Scientist: An arginine stands out on a loop of our target, the carcinoembryonic antigen-related cell adhesion molecule 21-like protein from Phyllostomus.

The target sequence is: MEDAGTYTVVAHFPNSEREIGFGQLDVYEHLRVPVLIASSYGVIENEEDVVLTCYTNGLSVQWLFNGMNLQFTNRMKLSWNSRRLTIDPVKREDAGVYKCKISNPMMWVESRPLELHVLY

The starting nanobody is: EVQLVESGGGLVQPGGSLRLSCAASDYISRAELIGWYRQAPGKGREFVAAIIGGGEIVYADSVKGRFTISRDNSKNTVYLQMNSLRAEDTAVYYCAAYYYSRDSRLYWGQGTQVTVSS

Here is the predicted structure of the unmutated complex.
Amino acid sequence: MEDAGTYTVVAHFPNSEREIGFGQLDVYEHLRVPVLIASSYGVIENEEDVVLTCYTNGLSVQWLFNGMNLQFTNRMKLSWNSRRLTIDPVKREDAGVYKCKISNPMMWVESRPLELHVLY
Amino acid sequence: EVQLVESGGGLVQPGGSLRLSCAASDYISRAELIGWYRQAPGKGREFVAAIIGGGEIVYADSVKGRFTISRDNSKNTVYLQMNSLRAEDTAVYYCAAYYYSRDSRLYWGQGTQVTVSS
């Protein structure tokens, strides 16, 4: 059995230095690298869908495509609190490198890149 | 480089069982993902099952309840117990692993054929 995570404690104080004794303590769970899994490694354009799932203990999930924030099309759906991205049907312009990124105010971490291949 | 070697494939009748093994050349306890994909003719490699992170097990919906993934860290081996096999399970089964590393490489085995046929 392993610990669910580690904790990082961040203390910050109001903008006035005279208030040093009245700080706010914020505790954030250390983020583990999310694991990105595709339902299929290569899919046929216009005939198949693909489901990408970001396995994470984090709450804030962002999707990256070729290094930039994913721009949603009408063929894309998010579910499971943004952890699941469905592309239905797949088009050749969907081919590329996907990552999921999770964050809290203290840190962020990205999954490994996953290259989706589209056959046409 | 990590080497993955599958074994245990074969011909089986519908409803039968097979157990696949994958021996790894690097410690599987360090893998961010280790598991199984499969590929039927004319299709891409489809996800089957994996052990991820600190031991969480995930399955494709098509195999839940029929397949069980497990590992033996002392033997550096991951297993796929396949029960209630169906014709649509016919495929080459690949062991796959991702080790936490900046090279971002997904390592694949050579594959082992599973054929479900009466």
């Amino acid at each position: 059995m392993e610990d669910a995570g580690t904790y990082t404690v961040v203390a910050h104080f109001p903008n006035s230095e005279r208030e040093i004794g009245f700080g706010q303590l914020d505790v954030y769970e250390h983020l583990r690298v999310p694991v990105l899994i595709a339902s299929s490694y290569g899919v046929i354009e216009n005939e198949e869908d693909v489901v990408l799932t970001c396995y994470t203990n984090g709450l804030s999930v962002q999707w990256l495509f070729n290094g930039m924030n994913l721009q949603f099309t009408n063929r894309m759906k998010l579910s499971w609190n943004s952890r699941r991205l469905t592309i239905d049907p797949v088009k050749r312009e969907d081919a590329g490198v996907y990552k999921c990124k999770i964050s809290n105010p203290m840190m962020w971490v990205e999954s490994r890149p996953l290259e989706l291949h589209v056959l046409y | 480089e990590v080497q993955l070697v599958e074994s245990g494939g074969g011909l089986v009748q519908p409803g039968g069982s097979l157990r696949l093994s994958c021996a790894a050349s690097d410690y599987i306890s360090r893998a961010e993902l280790i598991g199984w994909y499969r590929q039927a003719p004319g299709k891409g490699r489809e996800f089957v099952a994996a052990i991820i992170g600190g031991g969480e097990i995930v399955y494709a919906d098509s195999v839940k309840g029929r397949f069980t993934i497990s590992r033996d860290n002392s033997k550096n081996t991951v297993y796929l117990q396949m029960n209630s096999l169906r014709a649509e399970d016919t495929a080459v089964y690949y062991c796959a692993a991702y080790y936490y590393s900046r090279d971002s490489r997904l390592y694949w085995g050579q594959g082992t054929q599973v054929t479900v046929s009466s």

Numbering is sequential along each chain, not an antibody scheme. How do they meet?

Colleague: All structures and binding outcomes here are computational estimates, with no measurement behind them. That arginine, Arg112, lies against binder Tyr98 in CDR3. Binder Leu33, Ile52 and Val58 cover target Val35, Ile37 and Tyr55, while framework Arg45 and Phe47 hydrogen-bond to target Ser39 through Tyr41.

Scientist: The first candidate changes aspartate 103 to glycine and serine 104 to aspartate in CDR3. Asp103 has no lasting contact, and Ser104 grazes target Pro113. What happens?

Colleague: The pair is predicted to stabilize the complex and becomes the reference, the design we build on. The Gly103 backbone hydrogen-bonds to target Arg112, while Asp104 forms a salt bridge with it and rests on Pro113. Binder Glu32 and Tyr99 also engage that arginine, which probably outweighs lost packing at target Val33 and Val35.

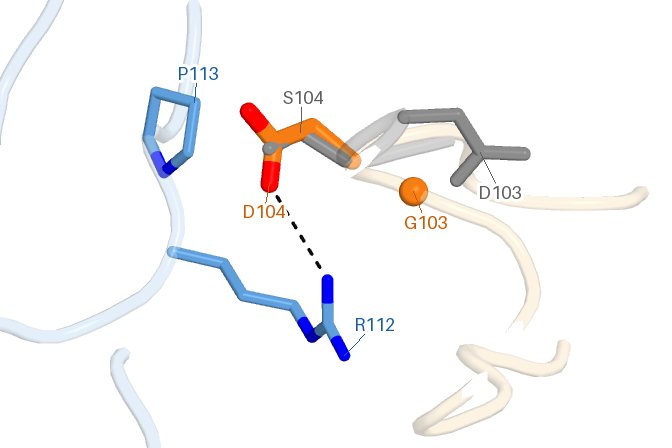
Aspartate 103 to glycine and serine 104 to aspartate near target Arg112 and Pro113, with old side chains gray, new ones orange and target residues blue. Each close-up shows one of several predicted models, with close polar atoms joined by dashes; only those that persist from model to model count as bonds in the text.

Scientist: What about glutamate 32 to leucine, glycine 55 to aspartate, glutamate 56 to leucine and aspartate 104 to serine? Glu32, in CDR1, and Asp104 both pair with target Arg112. In CDR2, Gly55 is free and Glu56 skims target Tyr55.

Colleague: They are predicted to destabilize the complex greatly, and no reliable binding arrangement emerges. Removing both acidic partners of the arginine is a plausible cause, though the mutations aren't separated.

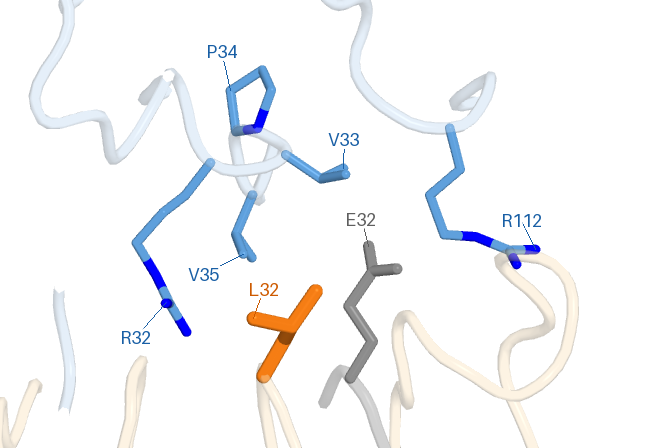
Glutamate 32 to leucine, with target Val35 and Arg112.

Scientist: And tyrosine 99 to isoleucine? The Tyr99 backbone hydrogen-bonds to target Arg112.

Colleague: Predicted stability hardly changes, so the reference stays. Ile99 only brushes the arginine, suggesting that this bond is dispensable here.

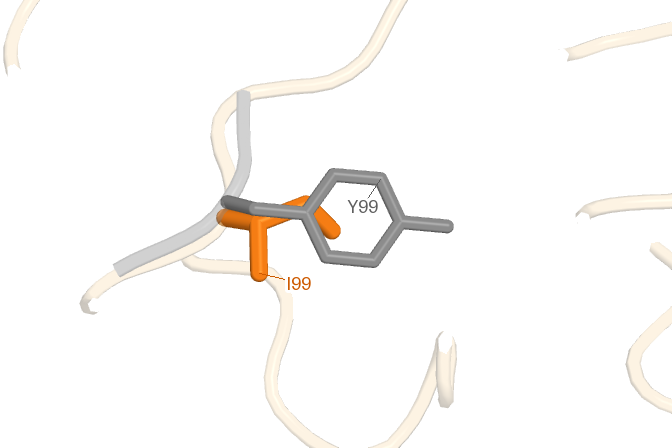
Tyrosine 99 to isoleucine, with no target residue near enough to draw.

Scientist: Take aspartate 104 to serine alone. Asp104 bridges to target Arg112 and leans on Pro113.

Colleague: That is predicted to destabilize the complex. Ser104 keeps the proline contact but loses the salt bridge, and the binder's Glu32 bridge and Tyr99 hydrogen bond go too. The negative charge seems to help organize this cluster.

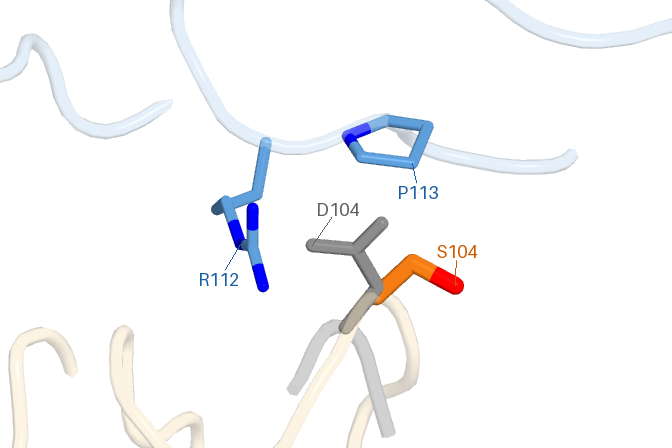
Aspartate 104 to serine, beside target Arg112 and Pro113.

Scientist: How does glycine 54 to phenylalanine fare? This CDR2 glycine just reaches target Arg32.

Colleague: The complex is predicted to be about as stable, and the mutation isn't kept. The ring settles against target Arg32, apparently adding little.

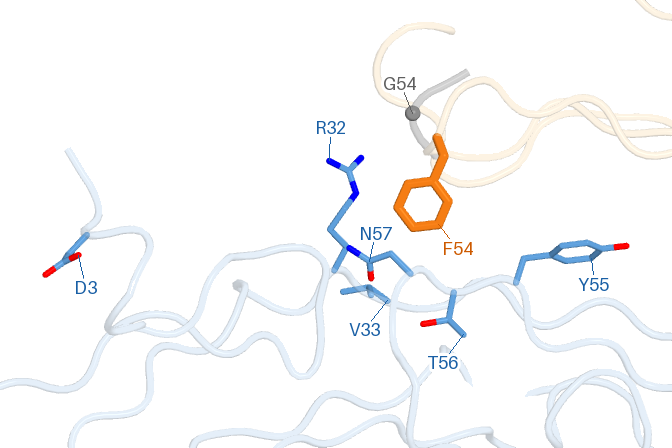
Glycine 54 to phenylalanine, with target Arg32, Val33 and Tyr55.

Scientist: Consider isoleucine 52 to serine, valine 58 to isoleucine, serine 101 to threonine and glycine 103 to proline. Ile52 covers target Val35 and shares Tyr55 with Val58. Ser101 grazes target Arg112, and Gly103 bonds to it.

Colleague: A large destabilization is predicted, with no dependable placement of the binder. Either the hydrophobic patch or CDR3 could be disrupted; this candidate can't say which.

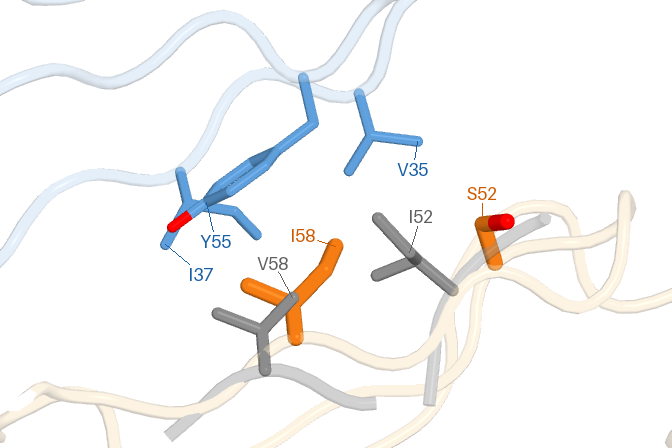
Valine 58 to isoleucine and isoleucine 52 to serine, with target Val35, Ile37 and Tyr55.

Scientist: Then isoleucine 52 to serine by itself, where Ile52 sits against target Val35 and Tyr55?

Colleague: It is predicted to destabilize the complex severely, again leaving the binding mode uncertain. So this mutation is enough on its own, probably because a small polar side chain can't cover that hydrophobic surface.

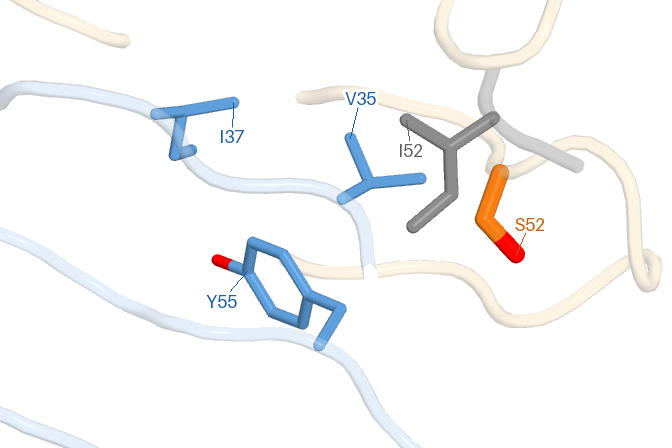
Isoleucine 52 to serine, facing target Val35, Ile37 and Tyr55.

Scientist: Now glutamate 56 to leucine, serine 101 to aspartate, arginine 102 to tyrosine and aspartate 104 to serine. Glu56 skims target Tyr55, Ser101 skims target Arg112, Arg102 has no steady partner, and Asp104 holds its salt bridge.

Colleague: Together they are predicted to destabilize the complex. Leu56 remains marginal, Asp101 and Tyr102 make no lasting contact, and Ser104 loses the bridge. That serine is unfavorable alone, so it may account for the result.

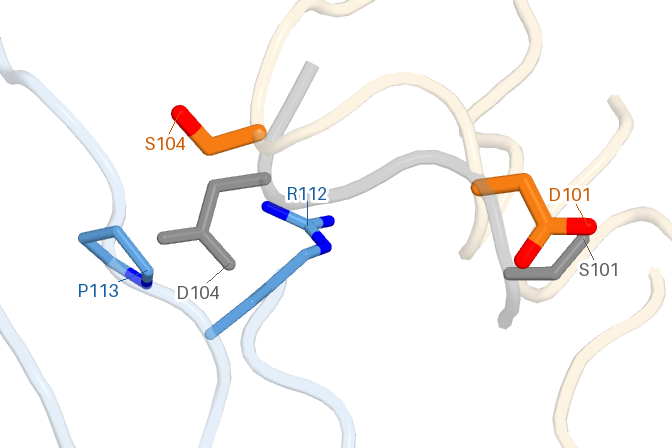
Aspartate 104 to serine and serine 101 to aspartate, near target Arg112 and Pro113.

Scientist: What of tyrosine 99 to glutamine with aspartate 104 to glutamate? Both old residues engage target Arg112, by backbone and by charge respectively.

Colleague: Predicted stability is essentially level, and the reference stands. Gln99 keeps the backbone bond. Glu104 contacts target Pro113 without the salt bridge, so nearby negative charge may suffice, or a regained contact between binder Leu33 and target Val35 may compensate.

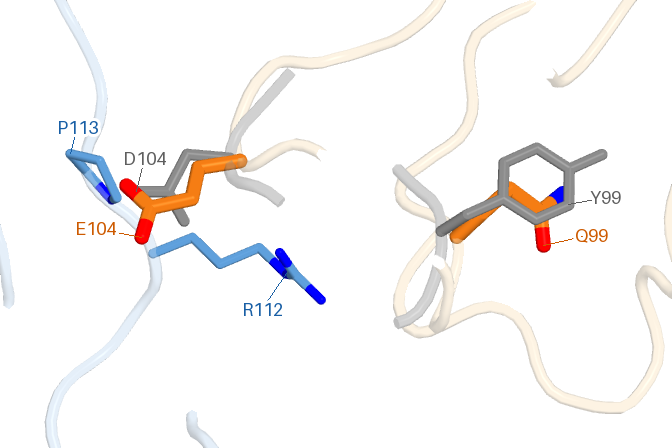
Aspartate 104 to glutamate and tyrosine 99 to glutamine, with target Arg112 and Pro113.

Scientist: And tyrosine 98 to histidine with aspartate 104 to tyrosine? Tyr98 lies against target Arg112, which Asp104 pairs with.

Colleague: This candidate is predicted to destabilize the complex. Both new rings contact the arginine, and Tyr104 also meets target Pro113, but the salt bridge is gone. Packing may be a poor substitute for charge, though His98 could contribute.

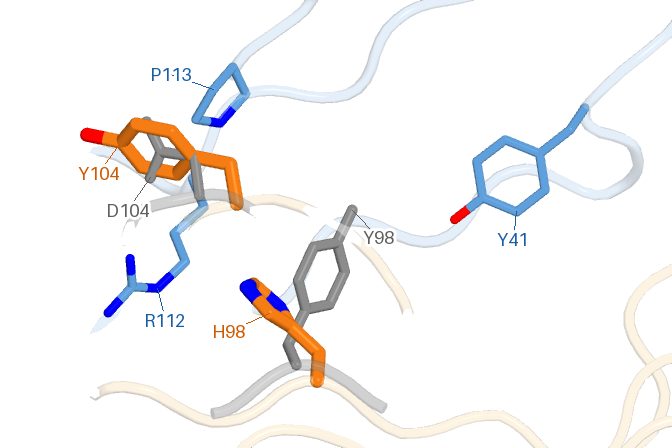
Aspartate 104 to tyrosine and tyrosine 98 to histidine, with target Tyr41, Arg112 and Pro113.

Scientist: In CDR2, what does glycine 53 to asparagine do? Gly53 has no persistent target contact.

Colleague: It is predicted to stabilize the complex and joins the reference. Asn53 lightly touches target Glu2, Arg32, Val33 and Val35. It may fill a small gap, but such faint contacts don't fully explain the gain.

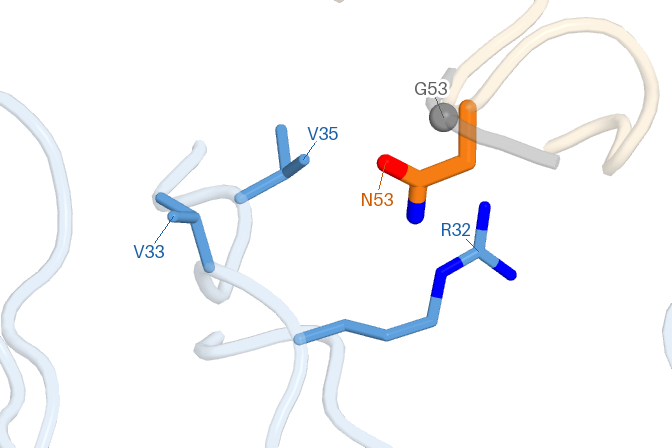
Glycine 53 to asparagine, near target Arg32, Val33 and Val35.

Scientist: In CDR3, take tyrosine 99 to serine, tyrosine 100 to valine, arginine 102 to serine and leucine 106 to glycine. Tyr99 bonds to target Arg112, Tyr100 grazes it, and the others lack steady contacts.

Colleague: These are predicted to stabilize the complex greatly, and all four enter the reference. Ser99 keeps the backbone bond, Val100 and Ser102 brush the arginine, and Gly106 stays clear. Binder Tyr37 loses a hydrogen bond to target Tyr41. The contacts don't explain the gain; perhaps smaller side chains and less positive charge help the loop settle.

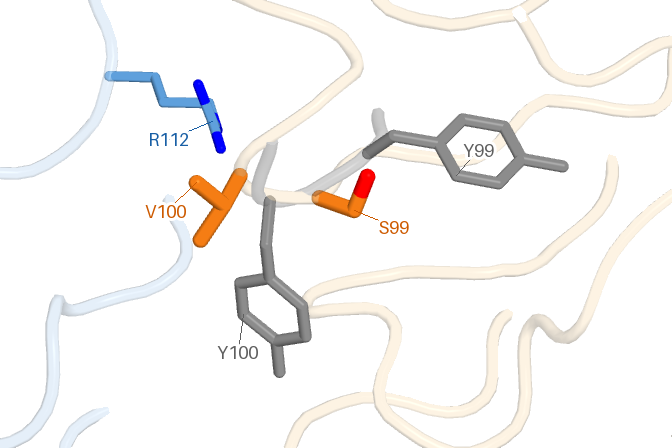
Tyrosine 99 to serine and tyrosine 100 to valine, with target Arg112.

Scientist: How about arginine 30 to tryptophan, glutamate 32 to serine, serine 99 to threonine and glycine 103 to phenylalanine? Arg30 is unengaged, Glu32 meets target Val35 and bridges to Arg112, and the other two bond to that arginine through their backbones.

Colleague: The prediction is a strongly destabilized complex. Trp30 finds no partner, Ser32 merely skims the valine, and Thr99 and Phe103 only graze the arginine. Losing those polar links together is the likely cost.

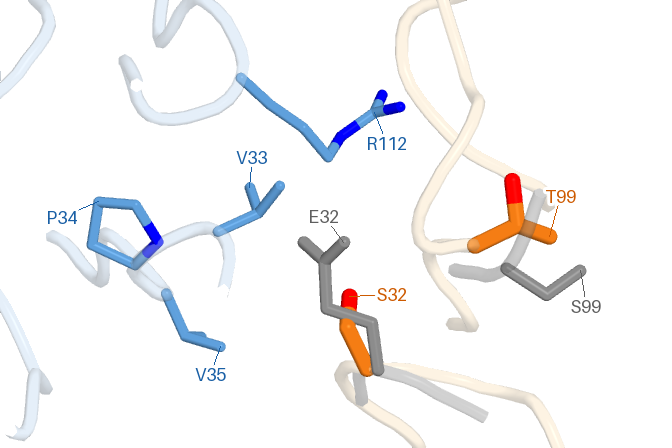
Glutamate 32 to serine and serine 99 to threonine, near target Val35 and Arg112.

Scientist: And glycine 54 to tyrosine with tyrosine 98 to glutamine? Gly54 now has no steady contact, while Tyr98 flanks target Arg112.

Colleague: They are predicted to destabilize the complex sharply. Tyr54 reaches target Arg32, but Gln98 leaves Arg112 and binder Asp104 loses its bridge. A ring at 54 is neutral in an earlier reference, so suspicion falls on position 98, without proof.

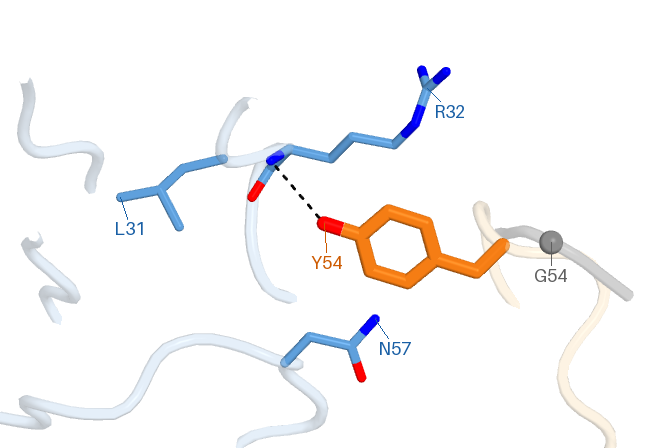
Glycine 54 to tyrosine, with target Leu31, Arg32 and Asn57.

Scientist: What follows from serine 99 to leucine and serine 102 to proline? Ser99 hydrogen-bonds to target Arg112, and Ser102 brushes it.

Colleague: Marked destabilization is predicted. Leu99 keeps the bond, but Pro102 loses touch, and the arginine loses its packing with binder Glu32 and its bond to Gly103. Added bulk or proline's rigidity may reshape the loop.

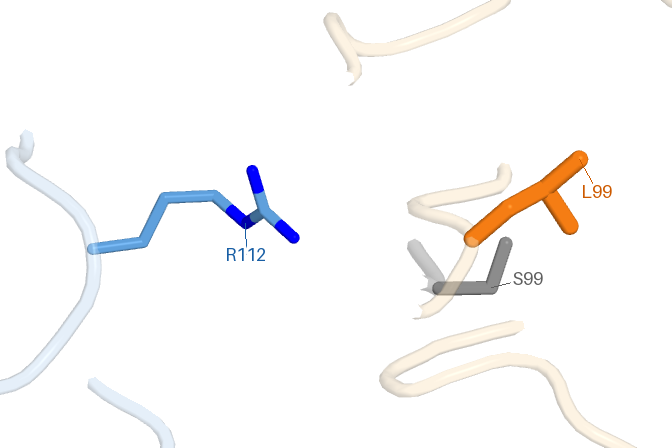
Serine 99 to leucine, beside target Arg112.

Scientist: Consider glutamate 32 to tyrosine and serine 102 to arginine. Glu32 contacts target Val35 and pairs with Arg112, which Ser102 just reaches.

Colleague: This pair is predicted to destabilize the complex greatly. Tyr32 lies against target Val33, Val35 and Arg112 and hydrogen-bonds to the target backbone, while binder Arg102 stays marginal. Yet the salt bridges from binder positions 32 and 104 vanish, suggesting that matching charge matters more than extra contacts.

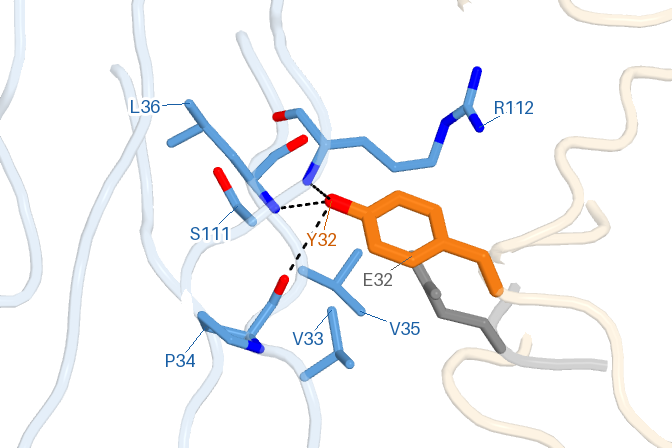
Glutamate 32 to tyrosine, with target Val33, Pro34, Val35, Leu36 and Arg112.

Scientist: What about asparagine 53 to arginine and valine 100 to isoleucine? Asn53 now rests against target Arg32, and Val100 grazes target Arg112.

Colleague: They are predicted to destabilize the complex substantially. Arg53 puts positive charge beside target Arg32. Ile100 gains a backbone bond to target Arg112, but binder Asp104 loses its bridge. Repulsion is a likely contributor, though neither mutation is isolated.

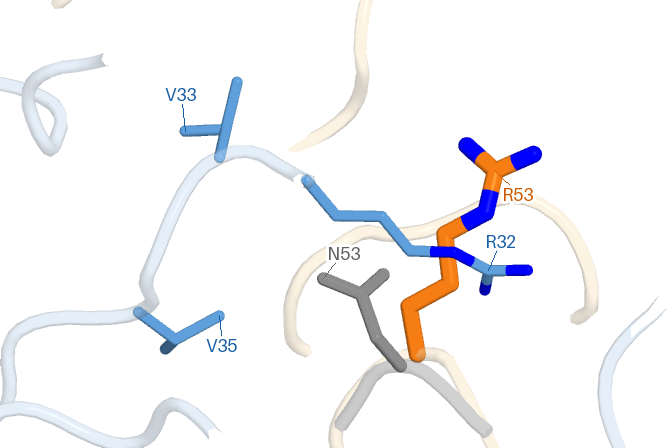
Asparagine 53 to arginine, near target Arg32, Val33 and Val35.

Scientist: Which design comes out best overall?

Colleague: The reference carrying Asn53, Ser99, Val100, Ser102, Gly103, Asp104 and Gly106, predicted to form a far more stable complex than the start.

Its sequence is: EVQLVESGGGLVQPGGSLRLSCAASDYISRAELIGWYRQAPGKGREFVAAIINGGEIVYADSVKGRFTISRDNSKNTVYLQMNSLRAEDTAVYYCAAYSVSSGDRGYWGQGTQVTVSS

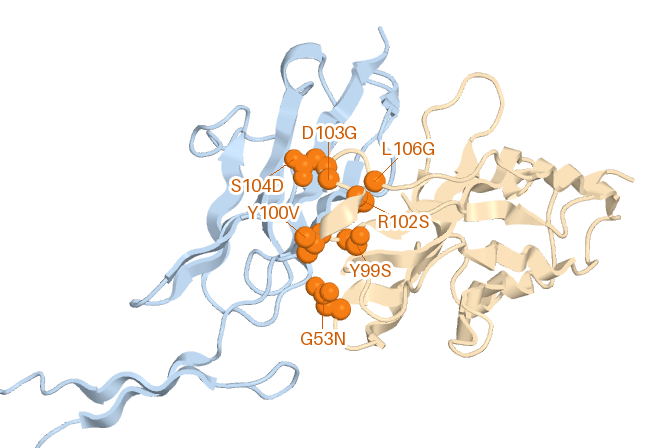
The whole final complex, target pale blue and binder pale orange, with side chains that differ from the start as orange spheres.

Scientist: So what does this target want from a binder?

Colleague: The predictions favor surrounding target Arg112 with acidic side chains at binder positions 32 and 104, tyrosine at 98, and backbone hydrogen bonds from a CDR3 rich in small residues, including Gly103. Ser99, Val100, Ser102 and Gly106 are supported only as a group.

They also favor hydrophobic Ile52 against target Val35 and Tyr55, and a modest, neutral asparagine at 53 beside target Arg32. Binder Leu33, Tyr37, Arg45, Phe47 and Val58 complete the modelled interface, though none is varied alone.

They disfavor a small polar residue at 52, and combinations that remove the acids, replace Tyr98, put proline at 102 or 103, or bring positive charge near the target's arginines. Extra aromatic contact brings no predicted gain by itself.